Antibody Fv variants against the phosphocarrier protein HPr

The target was HPr from Bacillales: MKEQSVIVQLESGLHARPASEFVSAAQRFSSKISLQVGDKTVDGKSILGILSLAVAKGTQVVVQADGQDEEEAVRALTSILASAQ

The starting Fv, with each chain numbered sequentially: VH: EVQLVESGGGLVQPGGSLRLSCAASGFTDDYFQMHWVRQAPGKGLEWVAYIDEDNGITYYADSVKGRFTISADTSKNTAYLQMNSLRAEDTAVYYCARTETGRREFNFHYWGQGTLVTVSS VL: DIQMTQSPSSLSASVGDRVTITCRASQSVRSSLAWYQQKPGKAPKLLIYSKSNLASGVPSRFSGSRSGTDFTLTISSLQPEDFATYYCQQSLSVPFTFGQGTKVEIK

Predicted structure:
Amino acid sequence: MKEQSVIVQLESGLHARPASEFVSAAQRFSSKISLQVGDKTVDGKSILGILSLAVAKGTQVVVQADGQDEEEAVRALTSILASAQ
Amino acid sequence: EVQLVESGGGLVQPGGSLRLSCAASGFTDDYFQMHWVRQAPGKGLEWVAYIDEDNGITYYADSVKGRFTISADTSKNTAYLQMNSLRAEDTAVYYCARTETGRREFNFHYWGQGTLVTVSS
Amino acid sequence: DIQMTQSPSSLSASVGDRVTITCRASQSVRSSLAWYQQKPGKAPKLLIYSKSNLASGVPSRFSGSRSGTDFTLTISSLQPEDFATYYCQQSLSVPFTFGQGTKVEIK
């Protein structure tokens, strides 16, 4: 398992379109993907899970991946969250 | 053995500049993140700045934004705090701090010893 | 910015007393709240993270809890080495603000 913390730079956080884009990217990896805020962890491939976190710009999150492509997954997904869009 | 060591503090006049260093050793992860936290004499803790070198992220407290710049040289495992336009209220002990390796939250398990910055005429 | 307000600012207690320190967040920080202990002339030491988890090597007399935006650090039986200043800090979102501190003096 690989994990990395990141402070979300997305202007709208993980709402609507950015949430959909994150989920789509996560679904391309064979690894199990999780996103954690505080003590709450959700399935990173679930749009309902991601929206339930209500993540805003400036929020600390932890991206977790467990699988054969876990290192690439963590790197790619943290890069999406660190994007200033 | 994990160690954080600050240096570069000293006496400076208002409007002056100082550069602080935080040398890190003994960390086994492959990413570099560091925080600066300061404490004015007899006062509480104030979070000042953060760098995530791997993702190109910096953040500053409003009290220092525009005057302080955090940076890192990962080849030396060192973070820096460039402090410009110093004011008397910047007088403090400056700590660098970071999370434990593999920790999932920004809680400061590791702290340096602190370096004193005095801004006075 | 999320403001963290501690109370009391100071207190005096006897060895063996139960001590309670509170920290109120200006908005929800969920469970992302840490407590630090600082003794004079020393760097702070992490006691509790994620509202209620003890950091490694911290005695079990320390505990943390949450009710909404109010967080409590409890020392169940105060010891002489617990004389210190205690700070809360939210770690949910930048800036990661600290409370103003609570000084605990032992009579």

All structures and outcomes here were computed, and none has been confirmed by experiment.

1. Heavy-chain N55->G with light-chain F96->I lowered predicted affinity sharply. In the parent, N55 in CDR-H2 had rested on target A82, and F96 in CDR-L3 on target I7. Both edits removed side-chain bulk, which may have cost that packing, but the variant had no reliable pose in which to check.

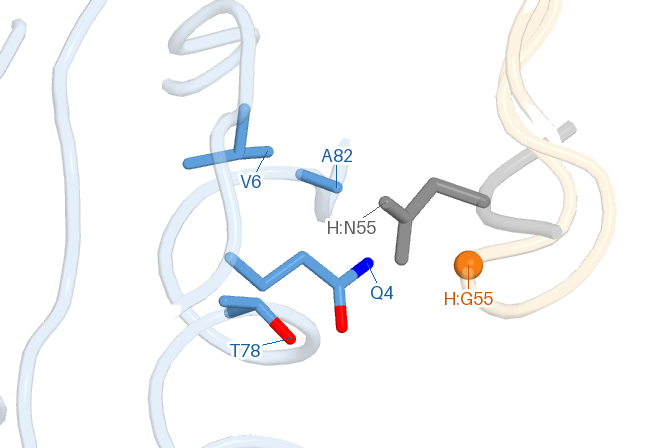
Heavy-chain N55->G near target V6, T78 and A82, with the old side chain in gray, the new in orange and target residues in blue. Dashes in these pictures mark polar contacts in a single prediction; a bond that most other predictions lack is treated as absent in the text.

2. The variant with heavy-chain D30->E and light-chain R30->N, S32->D and F96->W scored far below the parent. Light-chain R30 in CDR-L1 had lain against target V37 and hydrogen-bonded to the backbone of target L53 and A54. Shortening it while adding an acid near target D39 may have been unfavorable, though the model could not place this variant with confidence.

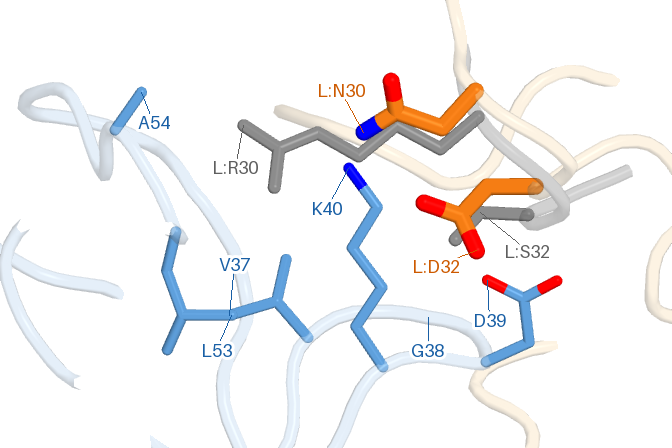
Light-chain R30->N and S32->D near target V37, G38, D39, L53 and A54.

3. Heavy-chain I57->A left predicted binding essentially unchanged. This CDR-H2 position kept its contact with target Q9 but lost target A82, and heavy-chain Y59 lost its hydrogen bond to Q9. The larger side chain seemed dispensable, but the edit was not kept.

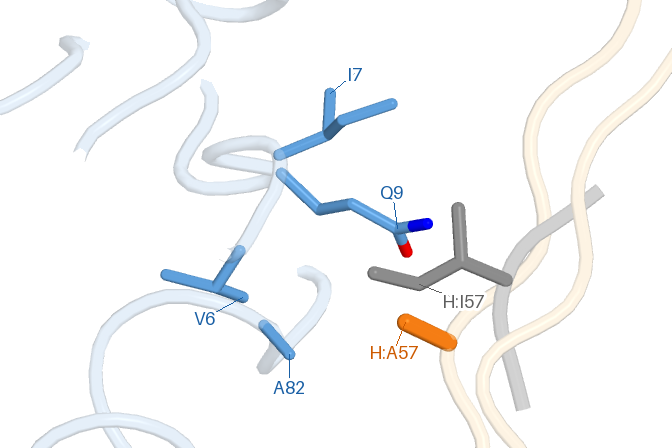
Heavy-chain I57->A near target Q9 and A82.

4. With heavy-chain N55->S and light-chain R30->K, predicted binding was reduced. Both edits were conservative, yet serine has less reach than the asparagine that touched target A82, and lysine offers fewer hydrogen-bond donors than arginine did to the backbone of target L53 and A54. The pose was too uncertain to show whether either mattered.

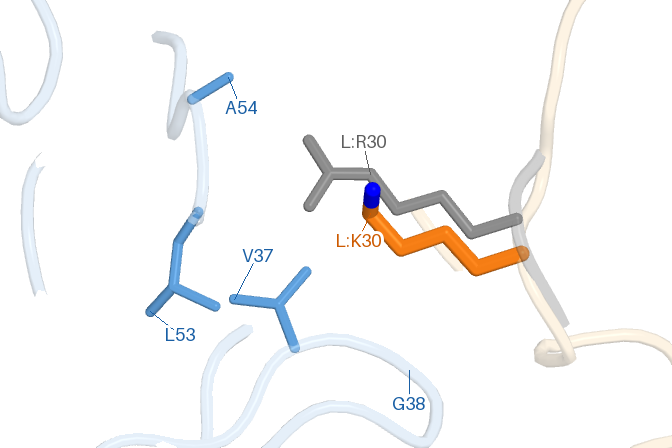
Light-chain R30->K near target V37, L53 and A54.

5. Heavy-chain D30->T and F106->Y, together with light-chain S31->N and F96->G, made binding much less likely by the model. Heavy-chain F106 in CDR-H3 had covered target S5, I7 and Q60, light-chain F96 had also met I7, and light-chain S31 had hydrogen-bonded to target D39. Disturbing both rings around I7 was a plausible cause, but no dependable pose emerged.

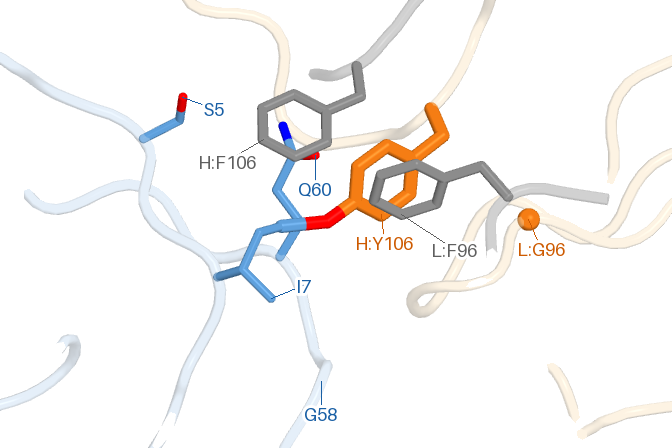
Heavy-chain F106->Y and light-chain F96->G near target S5, I7 and Q60.

6. Predicted affinity fell with heavy-chain R104->N and light-chain S32->Y. In CDR-H3, R104 had formed a salt bridge with target E3, whereas asparagine only rested against target E3 and V62. The tyrosine added packing on target V37, G38 and Q60 and hydrogen bonds to the backbone there, while light-chain R30 lost its bond to target A54. The lost charge beside E3 may have outweighed the gains.

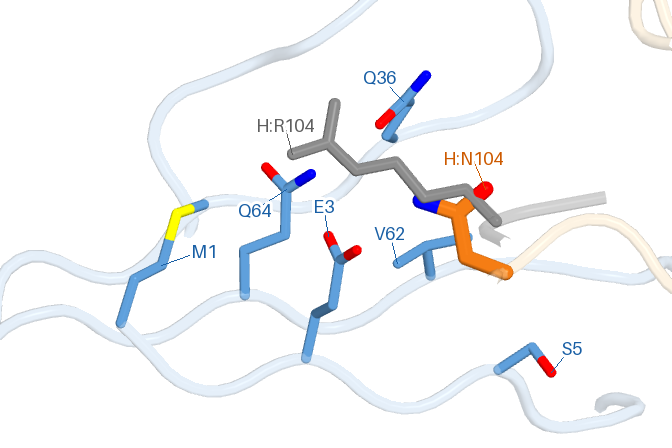
Heavy-chain R104->N near target E3, Q36 and V62.

7. Light-chain S31->V and L92->V scored below the parent, without a trustworthy pose. Valine could not have made the serine hydroxyl's hydrogen bond to target D39. L92 in CDR-L3 had paired with target Q60 backbone to backbone, so any effect of that edit was probably indirect.

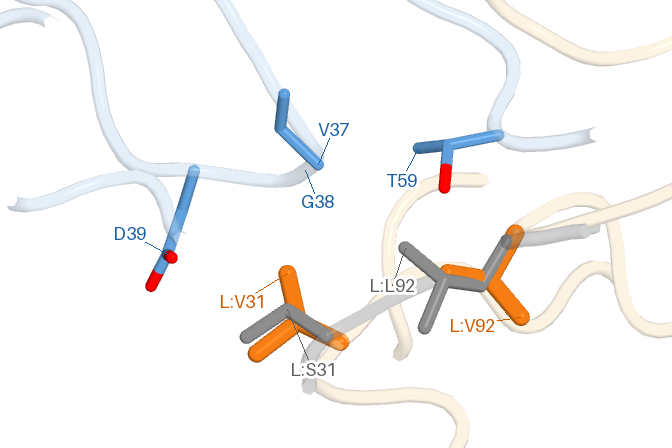
Light-chain S31->V and L92->V near target G38, D39 and T59.

8. Heavy-chain T99->Q and light-chain S93->K improved predicted binding, and this variant became the parent. Q99 in CDR-H3 grazed target S5, where threonine had made no steady contact, and K93 in CDR-L3 extended the serine's faint contact with target G58 and T59 to K57. Heavy-chain R104 gained a hydrogen bond from its backbone to S5. The benefit may have come from better seating of the loops, with neither edit separable from the other.

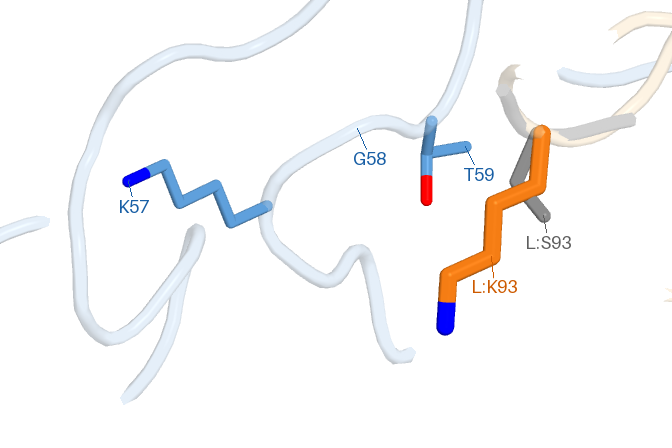
Light-chain S93->K near target K57, G58 and T59.

9. Heavy-chain I57->A, now on the new parent, raised predicted affinity and was carried forward. As before, alanine kept target Q9 and gave up target A82. This time heavy-chain Y59, while losing its bond to Q9, hydrogen-bonded to the backbone of target V8 and packed on target G58, and heavy-chain F106 reached target V6. Light-chain R30 lost its bond to target A54. The smaller residue apparently let its neighbors settle closer, though only in this background.

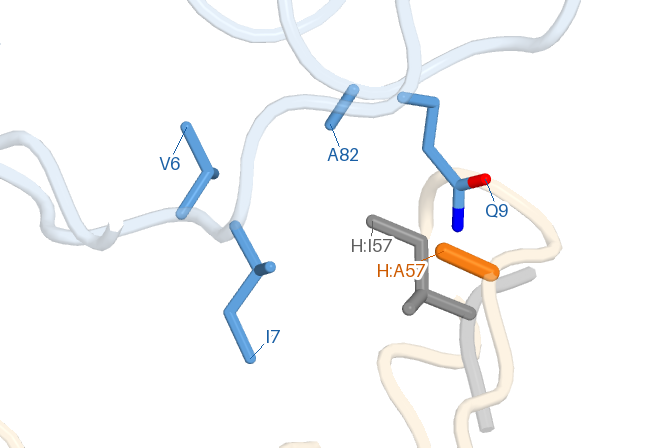
Heavy-chain I57->A near target V6, Q9 and A82.

10. The variant carrying heavy-chain N55->L and R104->K was less likely to bind, by the model. Leucine spread beyond target A82 onto V6, T78 and S79. Lysine retained the arginine's contacts with target E3, S5 and V62 and added a hydrogen bond to target Q36. However, heavy-chain Y31 lost its hydrogen bond to target T78, and heavy-chain A57 and Y59 each lost some packing, suggesting that leucine displaced its neighbors.

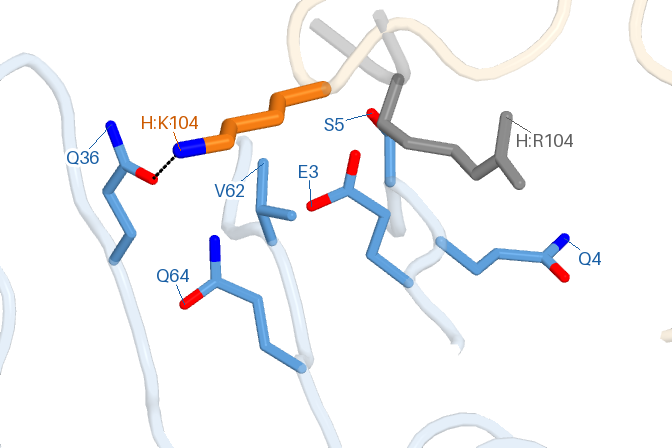
Heavy-chain R104->K near target E3, S5, Q36 and V62.

11. Heavy-chain G102->R with light-chain S31->N greatly reduced predicted binding. Like the glycine, R102 in CDR-H3 only brushed target E3, and N31 still hydrogen-bonded to target D39, although no longer to its backbone. Heavy-chain Q33 and R104 lost bonds to target Q4 and S5, while heavy-chain T58 and Q99 gained bonds to target Q9 and S5. The contacts did not readily explain so large a drop.

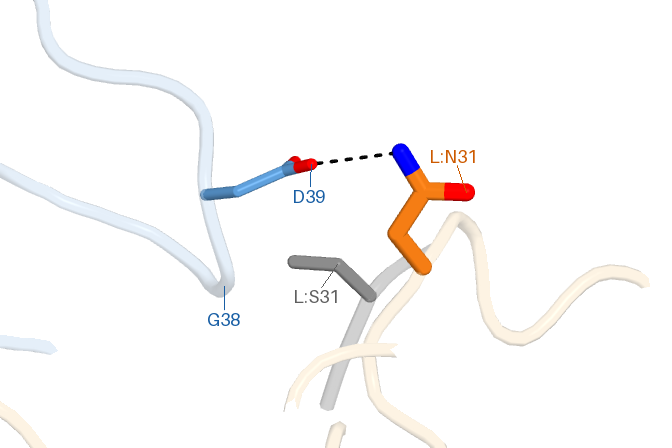
Light-chain S31->N near target G38 and D39.

12. Predicted affinity fell steeply with heavy-chain N55->Y and light-chain V94->T. The tyrosine lay along target T78, S79 and A82 and hydrogen-bonded to T78, but heavy-chain Y31 and Q33 lost their bonds to target T78 and Q4. In CDR-L3, threonine kept the valine's backbone pairing with target G58 and its contact with target I7, but no longer packed on G58. Bulk at heavy-chain 55 may again have disturbed nearby contacts.

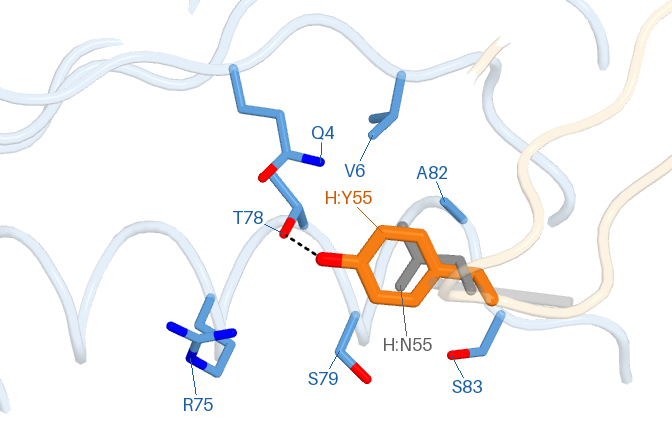
Heavy-chain N55->Y near target T78, S79 and A82.

13. Heavy-chain Y50->L, D52->V and Q99->N plus light-chain K51->S scored far below the parent. Leucine hardly reached target I7, which the CDR-H2 tyrosine had packed against, and serine abolished the CDR-L2 salt bridge to target D39. V52 and N99 lost what had been marginal contacts. Heavy-chain D30, Y31 and Q33 also lost polar links to target K2, T78 and Q4, so the cost could not be assigned to one edit.

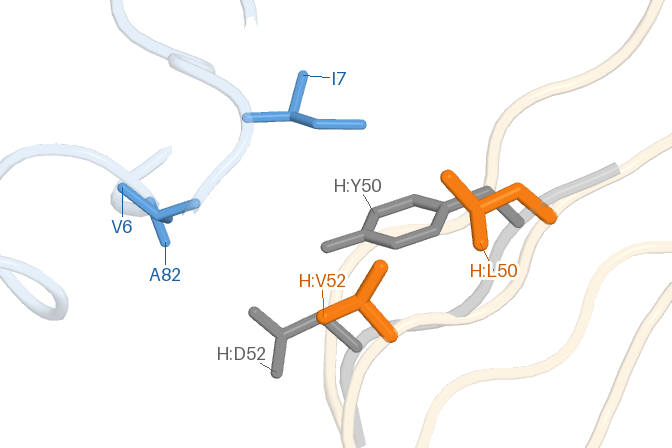
Heavy-chain Y50->L and D52->V near target V6 and I7.

14. Heavy-chain Y31->E and F106->L with light-chain L92->Y and F96->L left the Fv much less likely to bind, by the model. E31 in CDR-H1 gave up the tyrosine's packing on target Q4 and bond to target T78. L106 kept target I7 and Q60 but lost S5 and V6, L96 no longer reached I7, and heavy-chain Q33 lost its hydrogen bonds. Y92 added contact with target V37 and T59, which apparently could not make up for the missing rings.

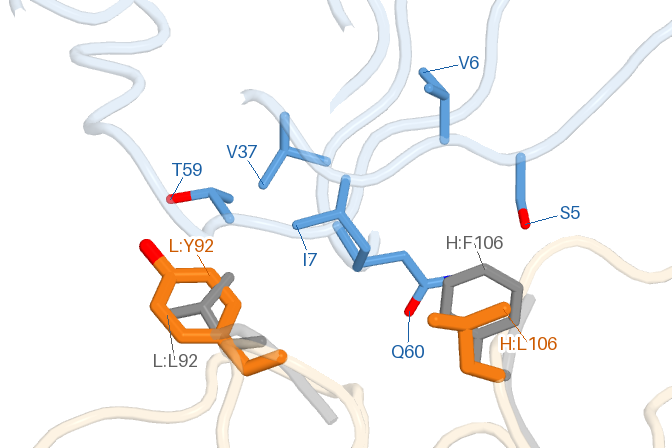
Heavy-chain F106->L and light-chain L92->Y near target S5, I7, V37 and Q60.

15. Predicted binding improved with heavy-chain Y31->F and R104->K and light-chain R30->L and S32->L, and all four were carried forward. F31 lost the bond to target T78 but packed on target Q4 and R75, and K104 again added a hydrogen bond to target Q36. L30 kept target V37 without the arginine's bond to target L53, while L32 settled onto target G38, which serine had only grazed. Heavy-chain N55 gained backbone pairing with target A84, although light-chain K51 lost its salt bridge to target D39. Added nonpolar packing may have helped, but no edit was isolated.

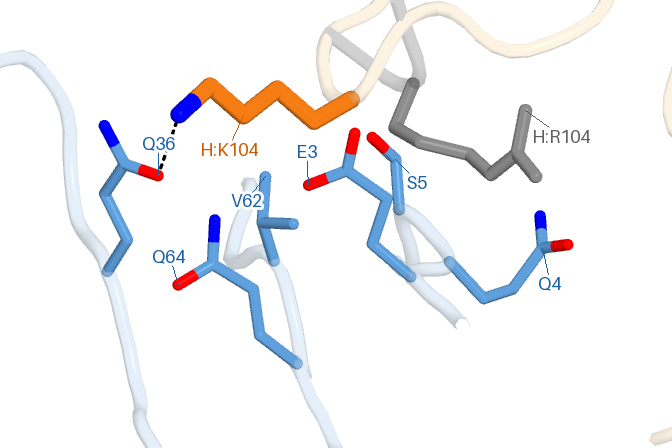
Heavy-chain R104->K near target E3, S5, Q36 and V62.

16. Heavy-chain N55->L alone lowered predicted affinity. Leucine added target T78 and S79 to the contact with A82, but the backbone pairing with target A84 disappeared, as did the heavy-chain D30 salt bridge to target K2 and heavy-chain F31 packing on target R75. Extra contact with this helix seemed to come at the neighbors' expense, so leucine could also account for the loss in variant 10.

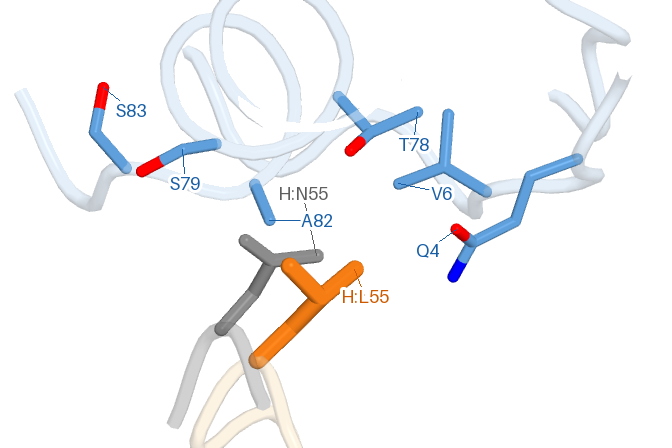
Heavy-chain N55->L near target T78, S79 and A82.

17. Heavy-chain N55->S, Y59->F and K104->V with light-chain V94->T scored below the parent. S55 kept target A82 but not A84. F59 preserved the tyrosine's packing but, lacking a hydroxyl, lost the bonds to the backbone of target V8 and G58. V104 packed more widely yet gave up the bond to target Q36 and the charge near target E3, and T94 again lost packing on G58. Heavy-chain D54 also lost its salt bridge to target R75. These polar losses plausibly added up.

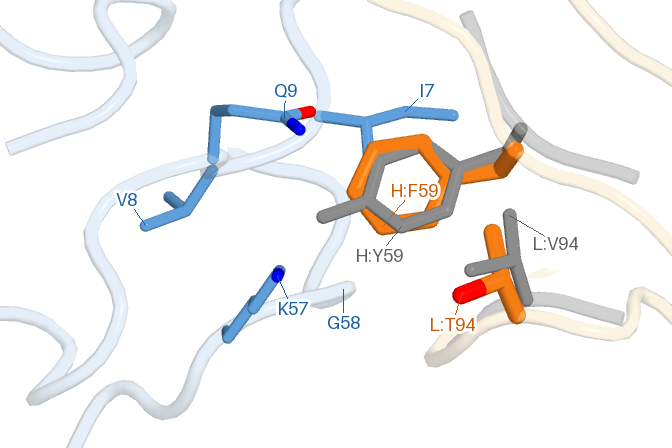
Heavy-chain Y59->F and light-chain V94->T near target I7, V8 and G58.

18. On its own, heavy-chain G102->R caused a large fall in predicted affinity. Where glycine had only brushed target E3, the backbone of R102 now hydrogen-bonded to target S5, and heavy-chain Y59 and Q99 gained bonds too. But heavy-chain F31 came away from target Q4 and R75, and heavy-chain Q33 lost its bond to Q4, as in variant 11. CDR-H3 may need the small size or flexibility of glycine here.

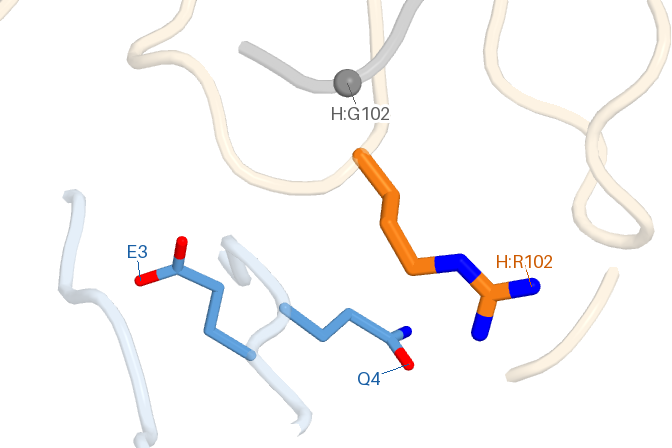
Heavy-chain G102->R near target E3 and Q4, with the old binder laid onto the new pose.

The best design was variant 15, which scored far above the start and had a confidently predicted interface. It carried heavy-chain Y31->F, I57->A, T99->Q and R104->K and light-chain R30->L, S32->L and S93->K.

Its sequence was: VH: EVQLVESGGGLVQPGGSLRLSCAASGFTDDFFQMHWVRQAPGKGLEWVAYIDEDNGATYYADSVKGRFTISADTSKNTAYLQMNSLRAEDTAVYYCARQETGRKEFNFHYWGQGTLVTVSS VL: DIQMTQSPSSLSASVGDRVTITCRASQSVLSLLAWYQQKPGKAPKLLIYSKSNLASGVPSRFSGSRSGTDFTLTISSLQPEDFATYYCQQSLKVPFTFGQGTKVEIK

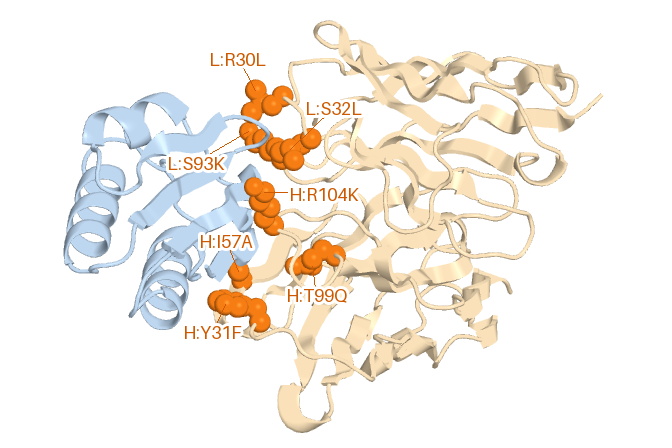
The final complex, with the target in pale blue, the binder in pale orange and side chains that differ from the start as orange spheres.

The predictions favored a binder that covered the target's N-terminal strand and surrounded I7 with aromatic rings, from heavy-chain Y50, Y59 and F106 and light-chain F96. The heavy-chain Y59 hydroxyl bonded to the target backbone at V8 and G58, with a small alanine nearby at heavy-chain 57. Heavy-chain Q33 hydrogen-bonded to target Q4 and S5, and light-chain L92 and V94 paired with the backbone of target Q60 and G58.

At the edges, the predictions favored a basic residue at heavy-chain 104 near target E3 and Q36, a ring at heavy-chain 31 against target Q4, and serine at light-chain 31 beside target D39. Leucines at light-chain 30 and 32 suited target V37 and G38. Salt bridges joined heavy-chain D30 and D54 to target K2 and R75, and light-chain R66 to target D39. Most of these preferences were inferred from contacts and combined edits.

The clearest things to avoid, by the model, were arginine in place of heavy-chain G102 and leucine in place of heavy-chain N55, each tested alone. Every variant that replaced heavy-chain N55 or a ring around target I7 scored below its parent, and new contacts were a poor guide when established ones were lost alongside them.